# Fitting a minibinder to a bacterial RES domain protein

A leucine in a short helix, with aspartates close by, stands out at this site on a bacterial RES domain-containing protein. The binder is a helical miniprotein of 84 residues. Every structure and binding effect here is a computational prediction, not a measurement.

Target sequence: MSLVCWRIARDVYADLSGYGALLTGGRWNSPGRAVVYTALDASLAVLEVRVHLDLPPDLLPDDYVLMRIEAAVPPSIERVDVAPADPKAFGDDWLASGRTAALDVPSVLVPENRNLLINPAHPEAVAFSIAGKRPFGFDSRLWLDC

Starting binder: GINLKKATNVLRKLIKSGSKDEEKYANEIVKIVKLMNTDELIEFGKLVRKAIKVMKFFQVPPSAYIYIFEKTLKELSKKGVTLQ

Predicted structure:
């Protein structure tokens, strides 16, 4: 059974390089190592982007795409059942060790849901490919008075 | 104010352009920032700070936005104001 995960990005950055996380870090990584952040549910990917869009809607980028990412044969995955006290230190160790191609972690926003982190430097990361991209627009009902 | 509106319109162009012409738009914005009153500087500074966070989240190098922010803070400092 194939593995499917989802990512929203601006079109020009819609790839599997993990370069942005390399530059700026994320919840599970310090700057300096590439990581691709995805969600196992498309709705979670939407929610996770929406919570960071703290600008008037007319100033937001208008070139978002929703990426469907697939692995026909799932690579190695480590599952974290309960988020550690220091997710950044945990993720840095996971990346440095290279022990699995992906890390399955609880979402901070909806803990019943999962984020999947992909280490693009891992040899098995080649299992992941972008199966599709489509333009994505956030429904206007997601905004209160701005 | 008129200068806040003008700078915000150029900021919109900067955001929507992606990385194209970043230096041109940033320099244009800074020229307008130098004309702003204190209230405009506070509002614009808060807006640019938010834009930096959004651009970082989207993995866009925020250097142009940081430059604009630093220049806005410099103008506030000349007026004796620290942005909260």
């Amino acid at each position: 059974m194939s593995l499917v995960c989802w990512r929203i990005a601006r079109d020009v950055y819609a790839d599997l390089s993990g370069y942005g996380a390399l530059l700026t870090g994320g919840r599970w990584n310090s700057p300096g190592r590439a990581v691709v952040y995805t969600a196992l549910d498309a709705s979670l990917a939407v929610l996770e982007v929406r919570v960071h869009l703290d600008l008037p809607p007319d100033l937001l980028p208008d070139d978002y795409v929703l990426m469907r990412i697939e692995a026909a044969v799932p690579p190695s995955i480590e599952r974290v059942d309960v988020a550690p006290a220091d997710p950044k230190a945990f993720g840095d160790d996971w990346l440095a060790s290279g022990r699995t191609a992906a890390l399955d972690v609880p979402s901070v926003l909806v803990p019943e849901n999962r984020n999947l982190l992909i280490n693009p430097a891992h040899p098995e990361a080649v299992a992941f490919s972008i199966a599709g991209k489509r333009p994505f627009g956030f429904d206007s009902r997601l905004w209160l008075d701005c | 104010g008129i200068n806040l509106k003008k700078a915000t319109n150029v900021l919109r162009k900067l955001i929507k352009s992606g990385s194209k012409d970043e230096e041109k738009y940033a320099n244009e914005i800074v020229k307008i920032v130098k004309l702003m009153n204190t209230d405009e500087l506070i509002e614009f500074g808060k807006l640019v700070r938010k834009a930096i966070k959004v651009m970082k989240f989207f993995q866009v190098p925020p250097s142009a936005y940081i430059y604009i922010f630093e220049k806005t803070l410099k103008e506030l400092s000349k007026k004796g104001v620290t942005l909260q």

That leucine is target Leu59. At the start it touches binder Thr8, Arg12 and Ile15 in helix 1 and Leu47 in helix 3. Each trial edits the best binder so far, called the incumbent, and is compared with it.

## Helix 1 and the end of helix 3

Trial 1. What happens with A51G in helix 3 and Q59K in the following loop?

Result: Predicted affinity is lower. Binder Gly51 only grazes target Leu55, which alanine's methyl group rested against. Binder Lys59 gives up glutamine's hydrogen bond to target Arg7 for bonds to Thr24 and the Gly25 backbone. Helix 1 also loses hydrogen bonds to target Arg10 and Leu60. The starting design stays.

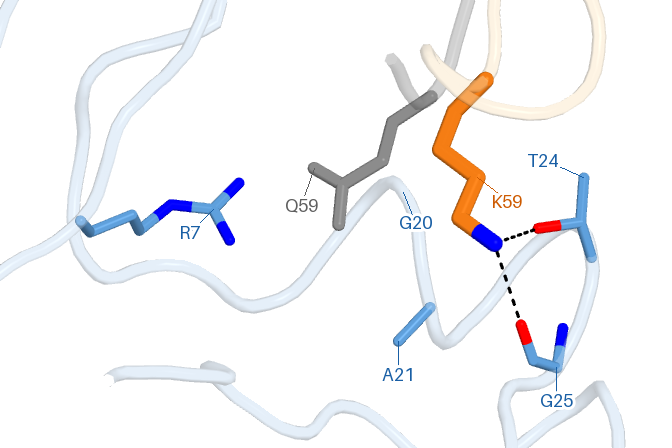
Q59K near target Arg7, Thr24 and Gly25, with the old side chain gray, the new one orange and target residues blue. In every panel, a dashed line is a polar contact in that particular model; the text counts only contacts that most of the models share.

Trial 2. How do I15F and K16M, both in helix 1, fare?

Result: They are predicted to weaken binding greatly, and the binder cannot be placed reliably. Binder Ile15 lay against target Leu59 and Pro61, where phenylalanine may be too bulky. Methionine cannot reproduce binder Lys16's salt bridge to target Asp62.

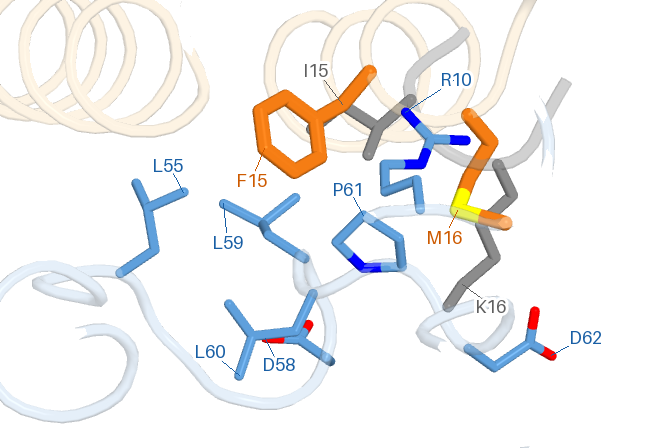
I15F and K16M beside target Leu59, Pro61 and Asp62.

Trial 3. What about I15W in helix 1 with P61M in the loop after helix 3?

Result: Predicted affinity is far lower, with no dependable model of the complex. Tryptophan may crowd the space that binder Ile15 filled. Replacing binder Pro61, which touched target Leu23, could also loosen the loop.

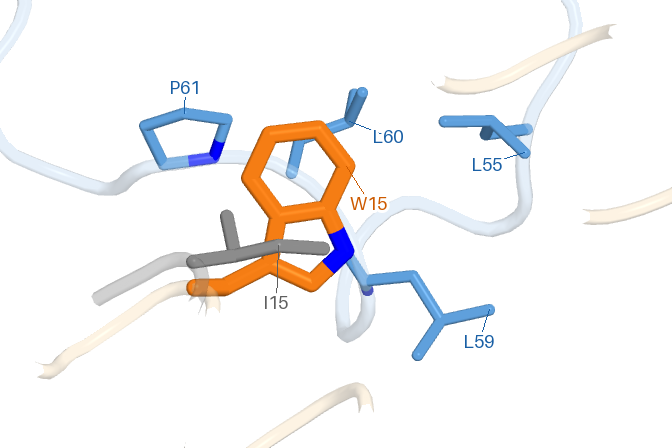
I15W next to target Leu55, Leu59, Leu60 and Pro61.

Trial 4. What follows from F58M and Q59E, where helix 3 ends?

Result: The pair is predicted to be neutral. Binder Met58 keeps phenylalanine's contacts with target Val49, Leu53 and Tyr64 but not Arg10, suggesting that a ring is dispensable. Binder Glu59 turns the hydrogen bond with target Arg7 into a salt bridge. Neither edit is kept.

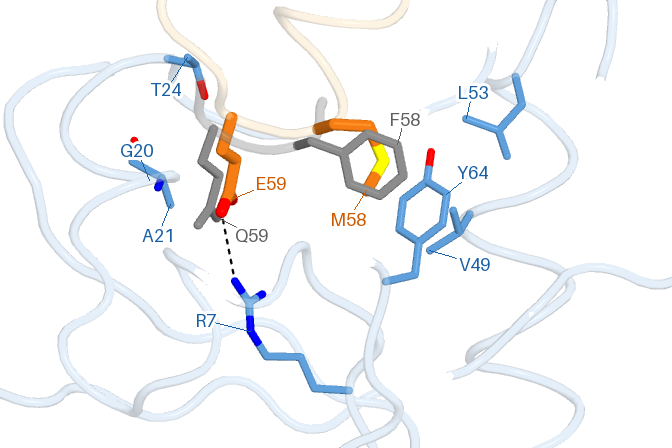
F58M and Q59E with target Arg7, Val49, Leu53 and Tyr64.

## The face opposite target Asp54 and Asp58

Trial 5. How does the binder respond to R12Q in helix 1 and M55L in helix 3?

Result: These edits are predicted to diminish binding sharply. Binder Gln12 still touches target Leu59 and bonds to the Asp58 backbone, but lacks the charge for arginine's salt bridge to Asp58. Binder position 55 is marginal before and after. The lost salt bridge may contribute, as may a lost hydrogen bond between binder Gln59 and target Arg7.

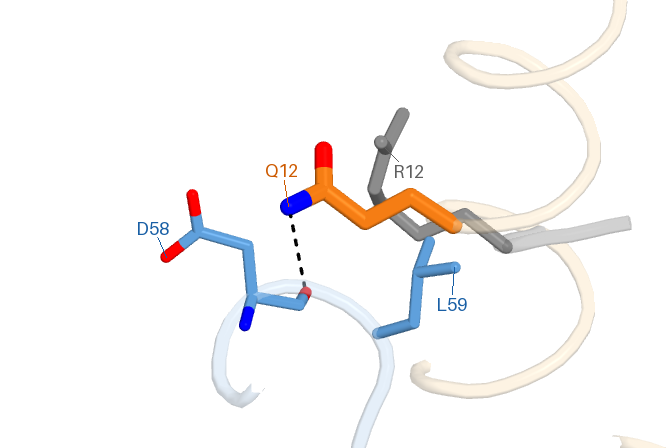
R12Q facing target Asp58 and Leu59.

Trial 6. What do R12P and I15E in helix 1 do together with F58Y in helix 3?

Result: The combination is predicted to be strongly deleterious, and the binder's placement becomes uncertain. Proline can disrupt a helix and cannot pair with target Asp58. Glutamate brings charge to the nonpolar contact with target Leu59 and Pro61, while tyrosine adds a hydroxyl near target Val49 and Leu53. Any of these could be responsible.

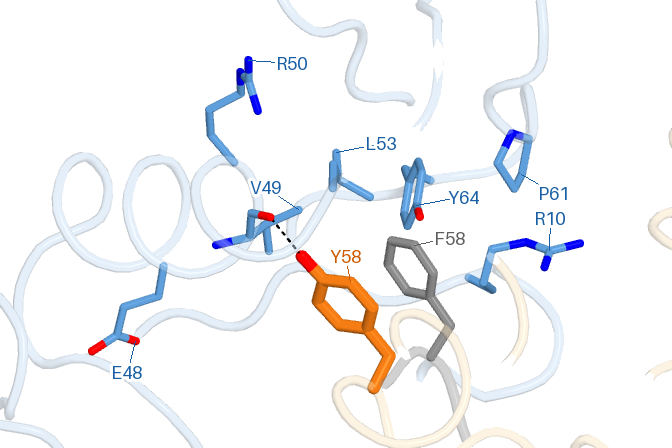
F58Y among target Arg10, Val49, Leu53 and Tyr64.

Trial 7. What comes of K50H, M55F and F58K, all in helix 3?

Result: Predicted affinity falls steeply, and no trustworthy binding arrangement emerges. Histidine, shorter and usually uncharged, is unlikely to replace binder Lys50's salt bridge to target Asp54. Phenylalanine adds bulk at binder position 55, and lysine brings charge to the largely hydrophobic patch that binder Phe58 covered.

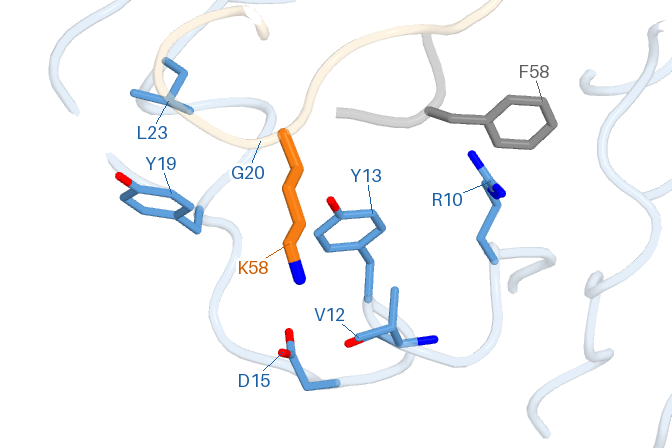
F58K overlaid on the incumbent's pose, with target Arg10, Val12, Tyr13 and Leu23.

Trial 8. What is the effect of T8R in helix 1 and K50R in helix 3?

Result: They are predicted to boost binding. Binder Arg8 keeps threonine's contact with target Leu59 and adds a salt bridge to Asp58. Binder Arg50 retains the salt bridge to target Asp54, adds a hydrogen bond to its backbone and reaches Leu55. Arginine's long stem and charged tip plausibly suit aspartates that sit beside leucines. Both edits enter the incumbent.

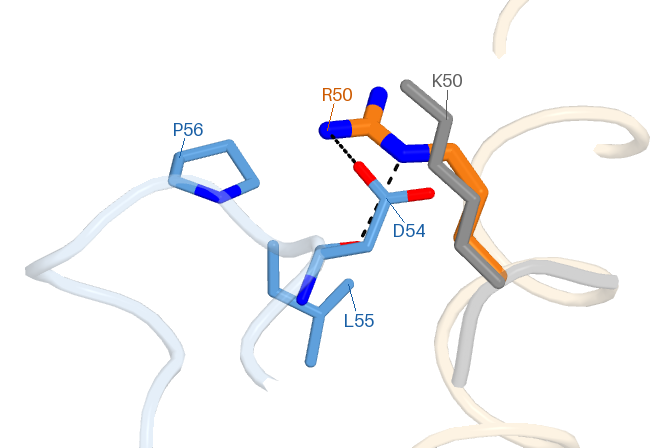
K50R alongside target Asp54, Leu55 and Pro56.

## Helix 3 and the binder's loops

Trial 9. How do A51F and F57Q in helix 3 fare with Q59F in the next loop?

Result: The set is predicted to weaken binding greatly. Binder Phe51 extends from target Leu55 to Leu59, and binder Phe59 adds target Ala21 and Tyr37 to its Gly20 contact. Binder Gln57 hydrogen-bonds to target His52 but loses Val49. Meanwhile binder Arg8 leaves target Leu59 and binder Phe58 leaves target Arg10, so the new rings may displace existing contacts.

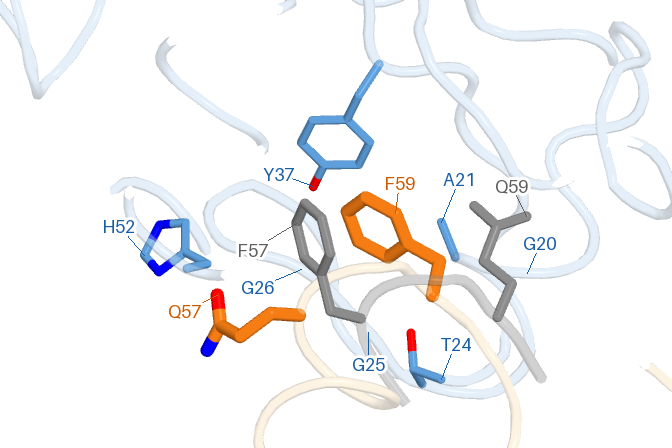
Q59F and F57Q near target Gly20, Ala21, Tyr37 and His52.

Trial 10. What about S19W in the loop after helix 1, with R50H in helix 3?

Result: Predicted affinity is lower. Binder Trp19 reaches target Tyr13, where serine had no lasting contact. Binder His50 hydrogen-bonds to target Asp54 but loses the salt bridge and the Leu55 contact, which may outweigh that gain.

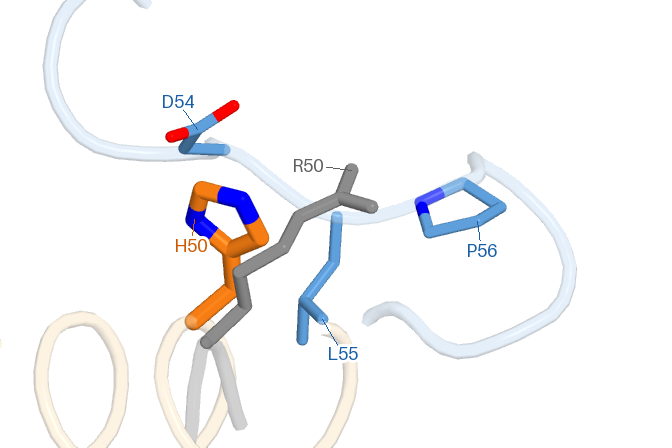
R50H opposite target Asp54, Leu55 and Pro56.

Trial 11. What happens with G18A in the loop after helix 1 and V54M in helix 3?

Result: The pair is predicted to be beneficial. Binder Ala18 makes a backbone hydrogen bond to target Tyr13, where glycine merely brushed Arg10. Binder Val54 touched target Asp54 and Leu55, whereas the longer methionine settles among Leu53, Leu55 and Leu60, a likely better hydrophobic fit. Binder Lys16 also gains a backbone bond to target Arg10, although binder Ile15 slips off target Leu59. Both edits are carried forward.

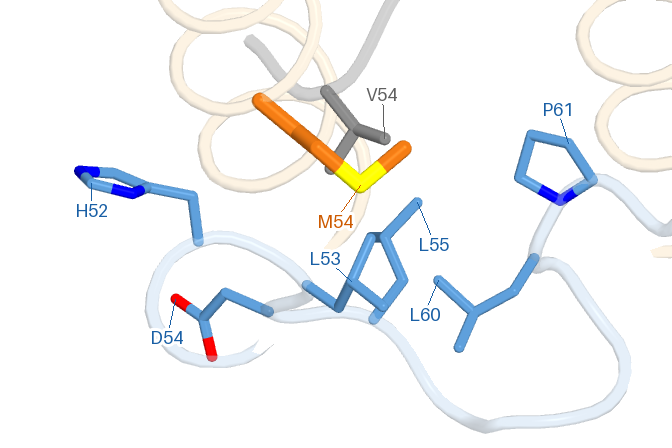
V54M amid target Leu53, Leu55 and Leu60.

Trial 12. What follows from M55A and F58L in helix 3 with P61D in the next loop?

Result: Together they are predicted to strengthen binding. Binder position 55 has no persistent target contact either way. Binder Leu58 keeps target Val49 and exchanges Leu53 for His52, while binder Asp61 keeps target Leu23 but loses Thr24. Binder Ile15 regains target Leu59 and binder Arg50 regains target Leu55, though binder Ala18's bond to target Tyr13 disappears. Smaller side chains may let the helices seat better. All three edits join the incumbent.

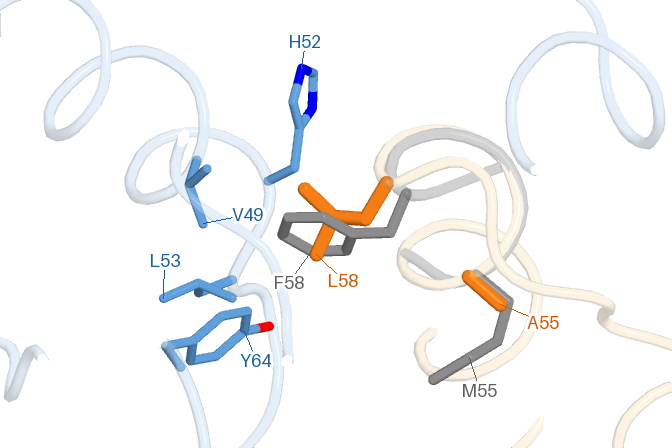
F58L and M55A by target Val49, His52, Leu53 and Tyr64.

## Around target Leu55 and Leu59

Trial 13. How does the design respond to I15A in helix 1 and R50P in helix 3?

Result: Predicted affinity is much lower. Binder Ala15 keeps the backbone bond to target Arg10 but no longer reaches Leu59 or Pro61. Binder Pro50 touches target Leu55 but loses the salt bridge and hydrogen bond to Asp54, and it may distort the helix.

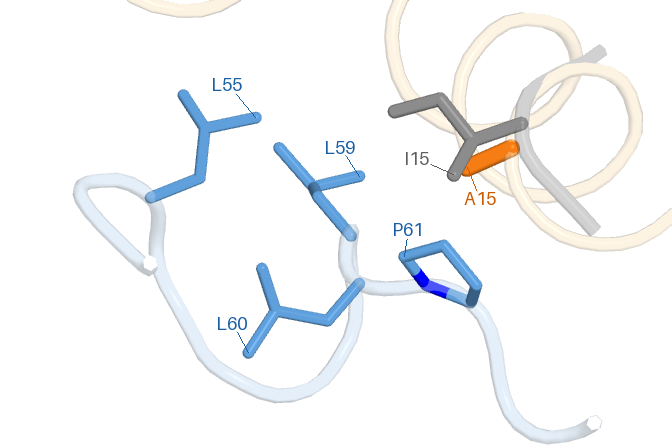
I15A across from target Leu55, Leu59, Leu60 and Pro61.

Trial 14. What do R12K in helix 1 and L47K in helix 3 do?

Result: They are predicted to diminish binding severely. Binder Arg12 now contacts only target Leu59, and lysine does the same. Binder Lys47 keeps target Leu59 but loses Pro56, and nearby binder Arg50 and Ala51 both leave target Leu55. A charge in leucine's place may unseat this stretch of helix 3.

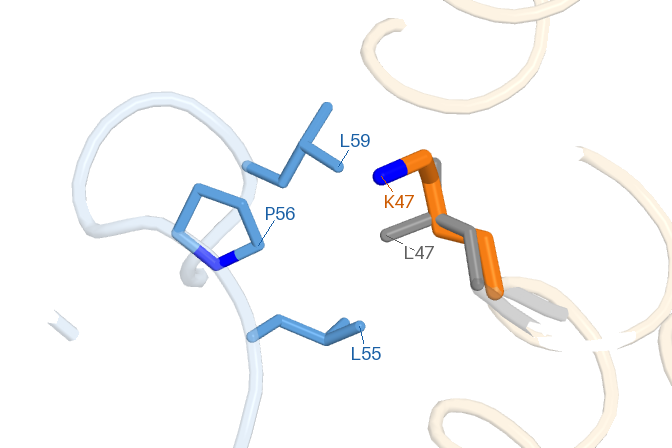
L47K beside target Leu55, Pro56 and Leu59.

Trial 15. What comes of K16L in helix 1 with R50Y and F57Y in helix 3?

Result: The set is predicted to be deleterious. Binder Leu16 retains the backbone bond to target Arg10 but loses lysine's links to Asp62 and the Leu60 backbone. Binder Tyr50 only skims target Asp54 and Leu55, while binder Tyr57 meets target His52 as phenylalanine did. Losing the salt bridges is a likely cost.

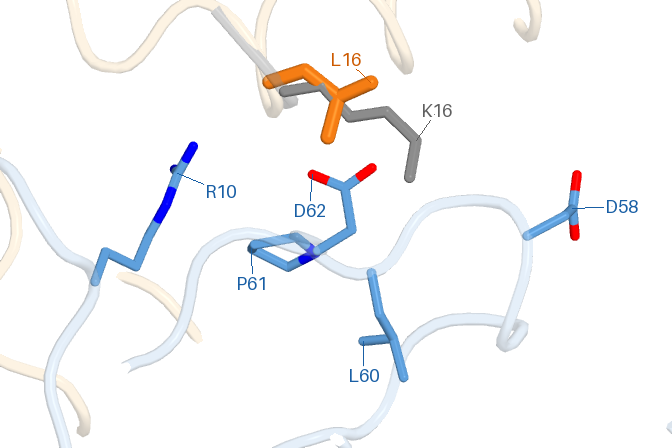
K16L near target Arg10, Leu60 and Asp62.

Trial 16. How do R8Y and R12E in helix 1 fare with L47M in helix 3?

Result: They are predicted to weaken binding. Binder Tyr8 loses the salt bridge to target Asp58 and hardly reaches Leu59. Binder Glu12 still touches target Leu59 but may repel Asp58. Binder Met47 preserves leucine's contacts with target Pro56 and Leu59. Binder Lys16 also abandons target Arg10, Leu60 and Asp62 for the Asp58 backbone.

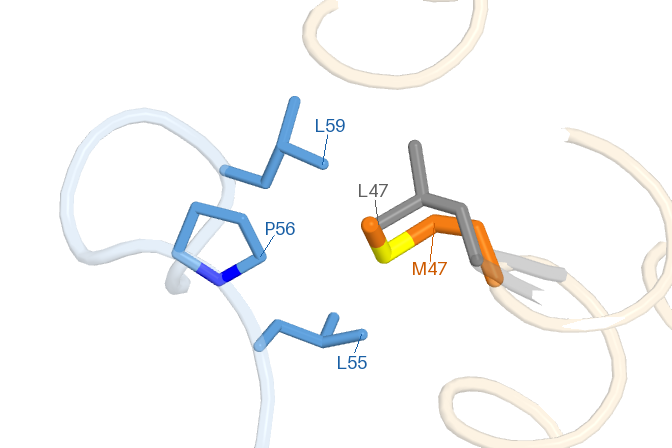
L47M against target Leu55, Pro56 and Leu59.

Trial 17. What is the effect of R8K and L11E, both in helix 1?

Result: Predicted affinity drops substantially. Despite keeping the charge, binder Lys8 makes no salt bridge to target Asp58 and only grazes Leu59. Binder Glu11 contacts target Leu59 more than leucine did, but puts a negative charge on a hydrophobic surface, probably at a cost. Binder Lys16 also loses its hydrogen bonds to target Arg10 and Leu60.

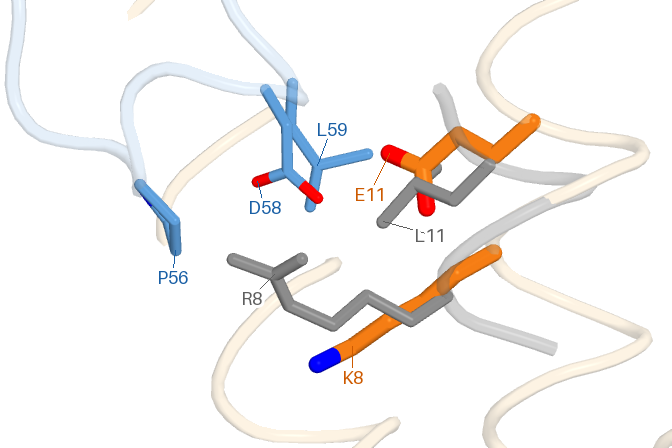
R8K and L11E with target Pro56, Asp58 and Leu59.

## The interface as a whole

The best design is the incumbent from trial 12, carrying T8R, G18A, K50R, V54M, M55A, F58L and P61D. Its interface is modelled with confidence, and its predicted affinity is far higher than the starting design's.

Final binder: GINLKKARNVLRKLIKSASKDEEKYANEIVKIVKLMNTDELIEFGKLVRRAIKMAKFLQVDPSAYIYIFEKTLKELSKKGVTLQ

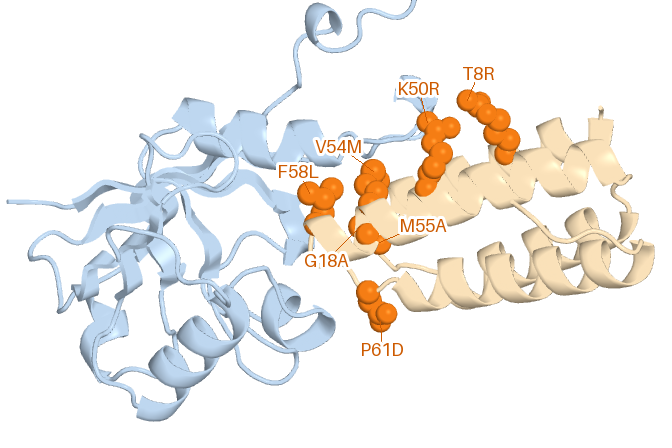
The final complex, with the target pale blue, the binder pale orange and side chains that differ from the start as orange spheres.

Because edits always came in groups, each position's preference is an inference. The predictions favor a hydrophobic center of moderately sized side chains: binder Ile15 against target Leu59 and Pro61, binder Leu47 against target Pro56 and Leu59, and binder Ala51 against target Leu55. Binder Met54 reaches into the target's leucine cluster, and binder Phe57 and Leu58 cover target His52 and Val49, with a small residue at binder position 55.

Around that center they favor long, positive side chains: binder Arg8 for target Asp58, binder Lys16 for target Asp62 and binder Arg50 for target Asp54. Binder Arg12 is also best retained, as every variant replacing it fared worse. The predictions discourage prolines within the contacting helices, charges at binder positions 11, 15, 47 and 58, large rings at 15 and 51, and trading a salt bridge for extra nonpolar contact.